The target is a MoaD/ThiS family protein from Actinomycetota.

Target sequence: MARVSVKLPVGMTTADGRREVECDAATVGEALEQAVVVEPRLKPRIFRDDGRMWAGVFLNGRNINAREGLATVLEDGDTMKVVPPISGG

Starting nanobody, numbered sequentially along the chain: QVQLQESGGGLVQAGDSLRLSCTTSGSFFIYLTMGWFRQAPGEEREFGASIDSKGATNYADSVKGRFTISRDNAKNTVYLQMNSLKAEDTAVYYCAAGYEPSTRDESSYKYWGQGTQVTVSS

All structures and binding changes described here are computed predictions, and none has been confirmed by measurement.

The first design, I30→L + K110→S, is predicted to be advantageous and becomes the parent, the running best on which further edits are made. In CDR1, L30 lies against target G51, where I30 lay against target R52. In CDR3, S110 keeps the lysine's contact with target E30 and adds a hydrogen bond to it. Either edit could account for the gain.

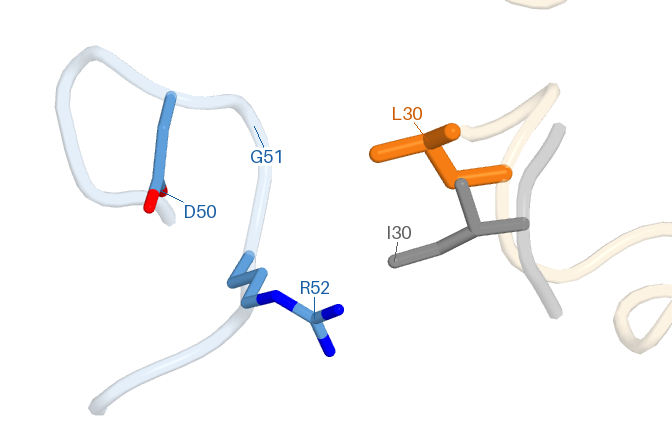
I30→L beside target D50, G51 and R52, with the old side chain in gray, the new one in orange and target residues in blue. Throughout, dashed lines are the polar contacts of just the one model drawn; the text goes by what most predictions agree on, which may be fewer bonds.

E100→K is also predicted to be advantageous and is carried forward. The CDR3 glutamate only grazes target A71, whereas the lysine rests against target T27. Removing a negative charge may also help a loop that binds over the acidic target residues E30 and E33.

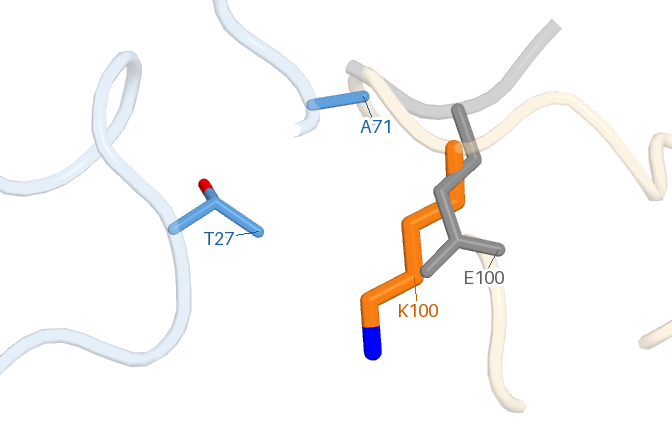
E100→K near target T27 and A71.

F28→L is predicted to be tolerated, with no clear change, and the parent stays. The CDR1 phenylalanine contacts target L32, E33, V36 and F47. Leucine gives up L32 and V36 but reaches target G29, and the backbones of binder residues 27 and 28 form hydrogen bonds to E33. These gains may offset the losses, which include binder Y99's contact with E33 and binder S27's packing against target K43.

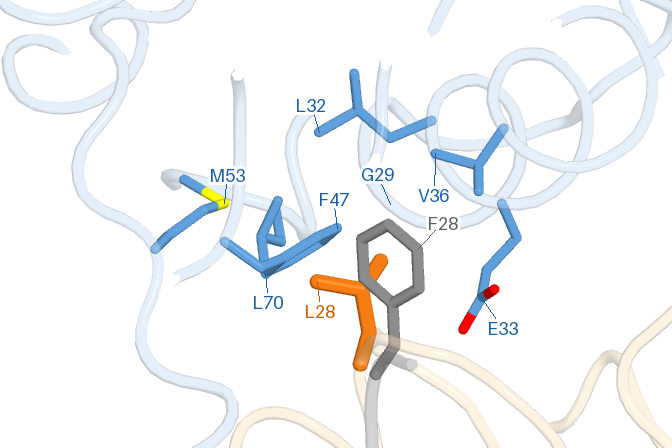
F28→L among target G29, L32, E33, V36 and F47.

The pair F28→I + P101→S is predicted to be severely damaging and is dropped. Isoleucine touches target F47 and bonds to target E33 through its backbone, but misses L32 and V36, while binder Y111 loses its hold on E33. Binder position 101 has no stable target contact as either residue. Poorer packing at 28 or a looser CDR3 without proline could be responsible.

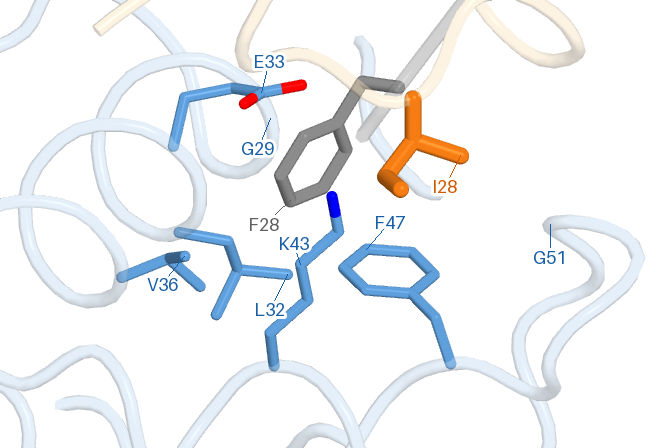
F28→I with target L32, E33, V36 and F47.

Y99→V is predicted to be strongly damaging, so the parent keeps its tyrosine. That CDR3 ring spans target G29, E30, E33, L70 and A71 and forms a hydrogen bond to E33. The valine design cannot be placed reliably on the target, probably because so short a side chain leaves much of this patch uncovered.

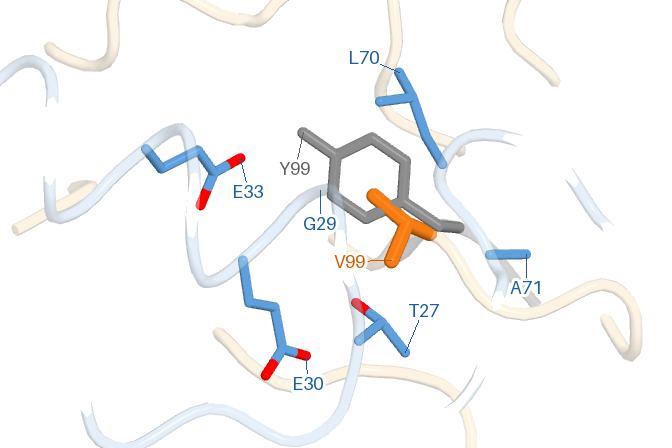
Y99→V with target G29, E30, E33, L70 and A71.

At the same position, Y99→W is predicted to be advantageous and gives the new parent. Tryptophan retains target G29, E30, E33 and L70, while giving up A71 and the hydrogen bond. The backbone of binder V2 now bonds to E33, although binder K100 eases away from target T27 and S110 loses its bond to E30. A broader aromatic face plausibly outweighs these losses.

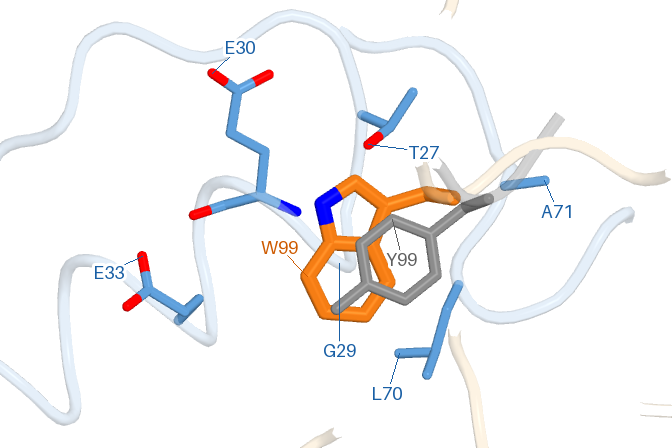
Y99→W with target G29, E30, E33, L70 and A71.

Combining F28→Y + Y111→F is predicted to be highly damaging, and neither edit is kept. Y28 retains target E33 and F47 but loses L32 and V36, suggesting that a hydroxyl fits poorly beside these nonpolar residues. F111, in CDR3, still touches E33 but cannot form the tyrosine's hydrogen bond. Binder V2 and W99 also lose packing against E33. This design does not separate the costs of the two edits.

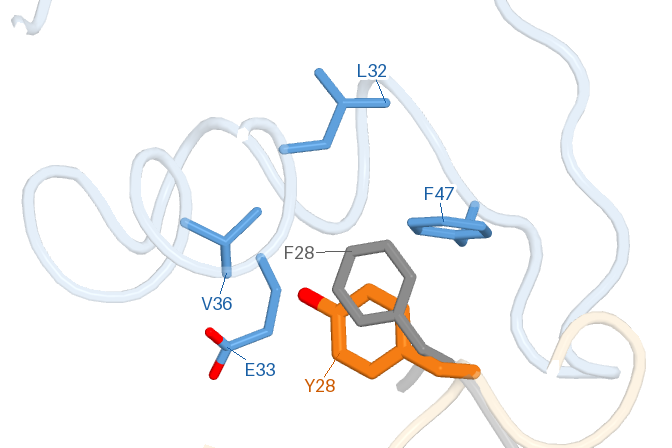
F28→Y beside target L32, E33, V36 and F47.

F28→L, now made on the parent carrying W99, is predicted to be severely damaging and is set aside. Leucine again trades target L32 and V36 for G29 and backbone bonds to E33. This time binder V2 and S27 lose their hydrogen bonds to target E33 and K43, respectively, and binder Y31 leaves target F47. A new bond from binder W99 to target T27 apparently does not compensate. Tolerance of an edit therefore need not transfer between parents.

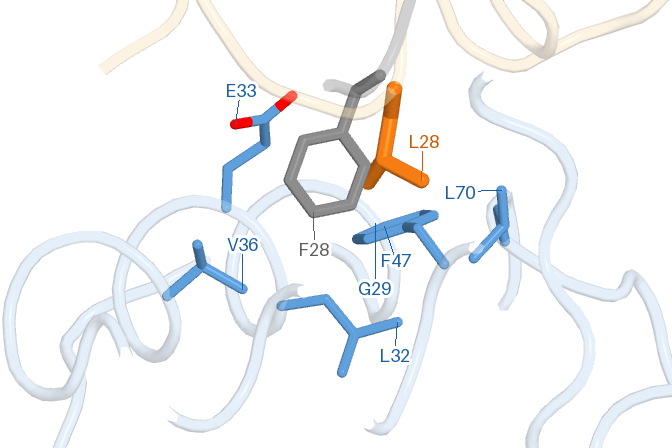
F28→L with target G29, L32, E33, V36 and F47.

The design W99→V + P101→D is predicted to be very damaging and is discarded. It yields no trustworthy model of the complex. In the parent, W99 covers a broad patch while P101 only brushes target A71. The earlier valine result suggests that losing the ring is enough to explain this one, leaving the aspartate's effect unknown.

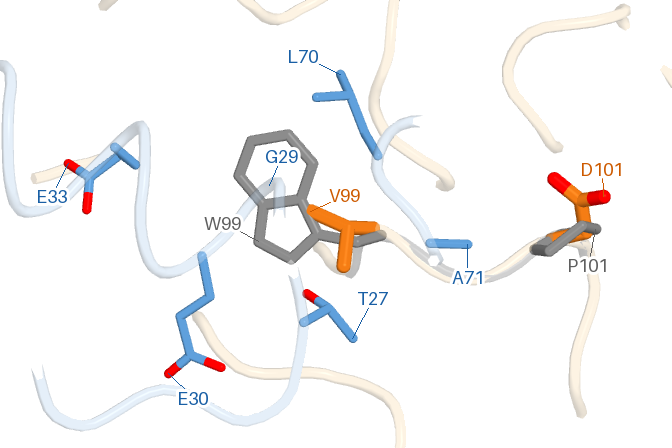
W99→V + P101→D laid onto the parent's pose, near target G29, E30, E33, L70 and A71.

K100→Q is predicted to be tolerated, an essentially neutral edit that is not adopted. Lysine makes only glancing contact with target T27 and A71. Glutamine forms a hydrogen bond to the A71 backbone, but this brings no evident benefit.

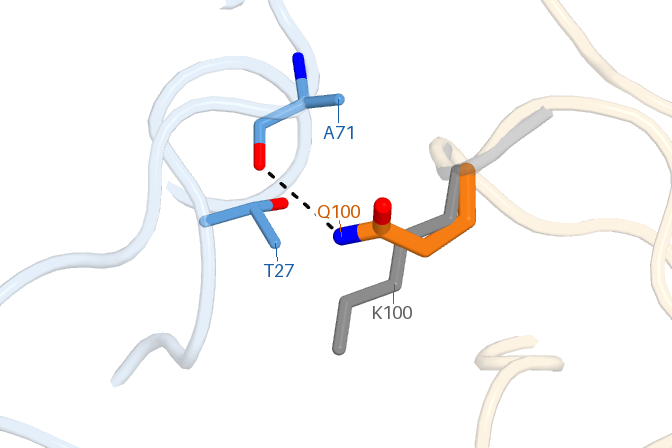
K100→Q near target T27 and A71.

Together, F28→L + Y31→I are predicted to be strongly damaging, and the parent stands. No dependable binding arrangement emerges. The edits remove both the F28 ring and that of Y31, which lies against target F47, M53 and L70 and bonds to the M53 backbone. Leucine alone is already very costly on this parent, so the isoleucine's share cannot be judged.

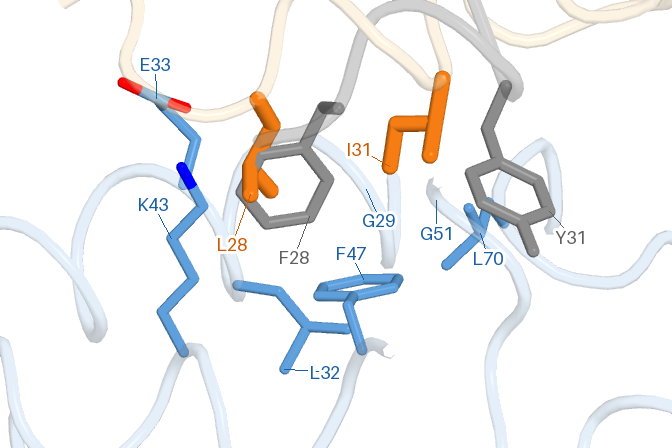
F28→L + Y31→I with target L32, E33, F47 and L70.

K100→I is predicted to be advantageous, and this design takes over as parent. Like lysine, isoleucine only skims target T27 and A71, so the contacts do not explain the gain.

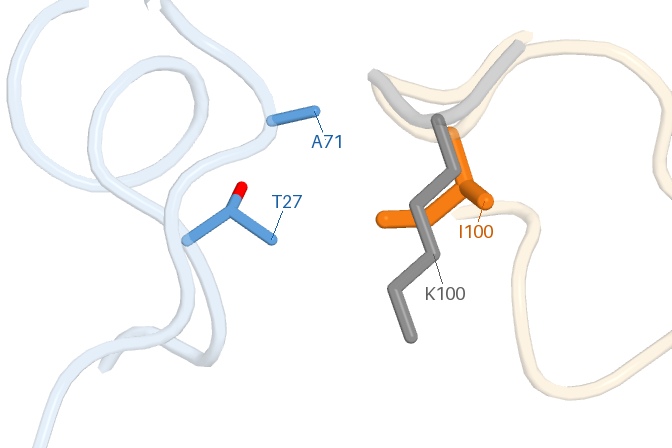
K100→I near target T27 and A71.

On its own, F28→Y is predicted to be damaging and is not retained. Tyrosine again loses target L32 and V36. Binder S27 slips off target K43 and F47, and binder W99 off target E33, although W99 and I100 gain contact with target T27. The added hydroxyl appears sufficient to disturb the ring's fit and its neighbours.

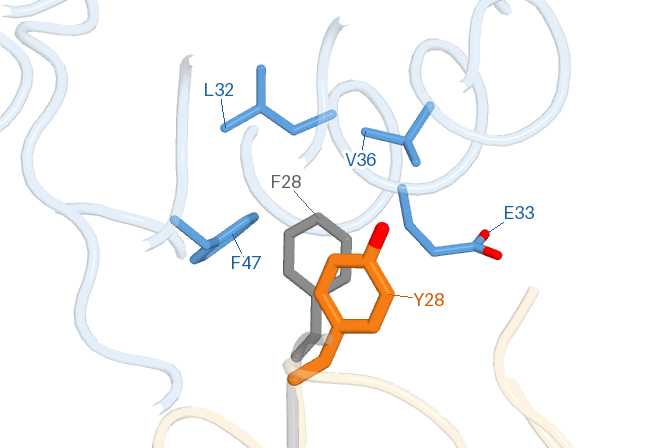
F28→Y among target L32, E33, V36 and F47.

F28→H + Y111→R is predicted to be severely damaging and goes no further. The design has no reliable placement on the target. Histidine is smaller and more polar than the phenylalanine it replaces, and arginine, despite its complementary charge, may not reproduce the tyrosine's packing and hydrogen bond at target E33. Either could contribute.

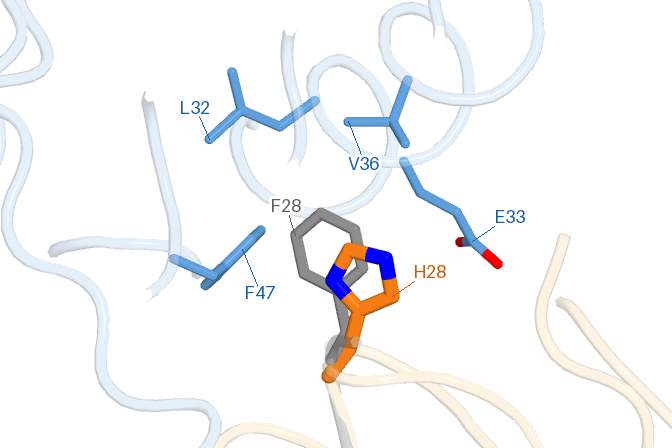
F28→H beside target L32, E33, V36 and F47.

The edit S27→D is predicted to be tolerated without improving on the parent, which keeps serine. Aspartate preserves the contacts with target K43 and F47 and adds a salt bridge to K43, while binder Y31 loses F47. That loss, or the cost of stripping water from the charges, may cancel the benefit.

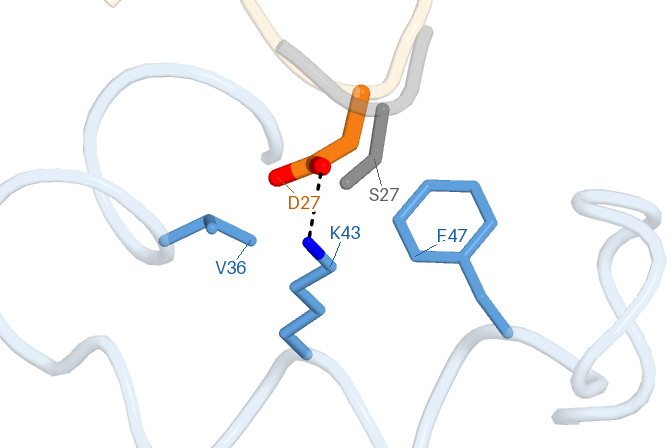
S27→D near target V36, K43 and F47.

Y31→F is predicted to be damaging, so tyrosine stays. Phenylalanine still meets target F47, M53 and L70 but cannot bond to the M53 backbone, and both it and binder L30 lose target R52. The hydroxyl probably helps hold this stretch of CDR1 in place.

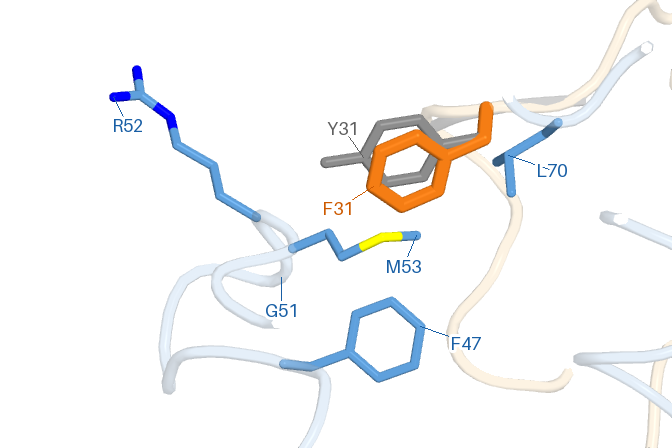
Y31→F with target F47, R52, M53 and L70.

The best design overall carries I30→L + Y99→W + E100→I + K110→S. It is predicted to bind far better than the starting nanobody, and its interface is modelled with confidence.

Final sequence: QVQLQESGGGLVQAGDSLRLSCTTSGSFFLYLTMGWFRQAPGEEREFGASIDSKGATNYADSVKGRFTISRDNAKNTVYLQMNSLKAEDTAVYYCAAGWIPSTRDESSYSYWGQGTQVTVSS

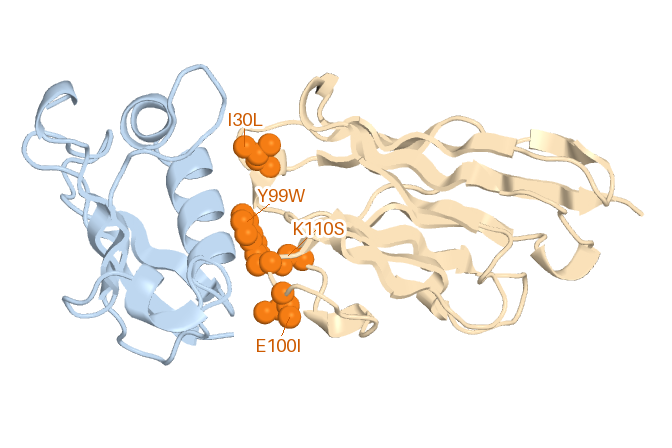
The whole final complex, with the target in pale blue, the binder in pale orange and side chains that differ from the start as orange spheres.

The predictions favor an interface carried by aromatic residues at binder positions 28, 31 and 99. Position 28 suits phenylalanine, which reaches the nonpolar target residues L32, V36 and F47. Position 31 suits tyrosine, with its hydroxyl bonded to the target's M53 backbone. Position 99 calls for a broad ring over target G29, E30, E33 and L70, with tryptophan ahead of tyrosine. Target E33 also takes hydrogen bonds from binder Y111 and the V2 backbone, an arrangement that seems worth preserving, although Y111 is never edited alone.

Around this core, the predictions prefer isoleucine at binder position 100 to lysine or glutamine, and lysine to glutamate. Binder L30 and S110 are supported only as a pair, and position 27 accepts serine or aspartate. The changes to avoid are valine at 99, loss of the hydroxyl at 31, and polar or aliphatic replacements at 28, where leucine is tolerated only before W99 is introduced. An extra hydrogen bond or salt bridge at the edge of the site does not by itself promise stronger predicted binding.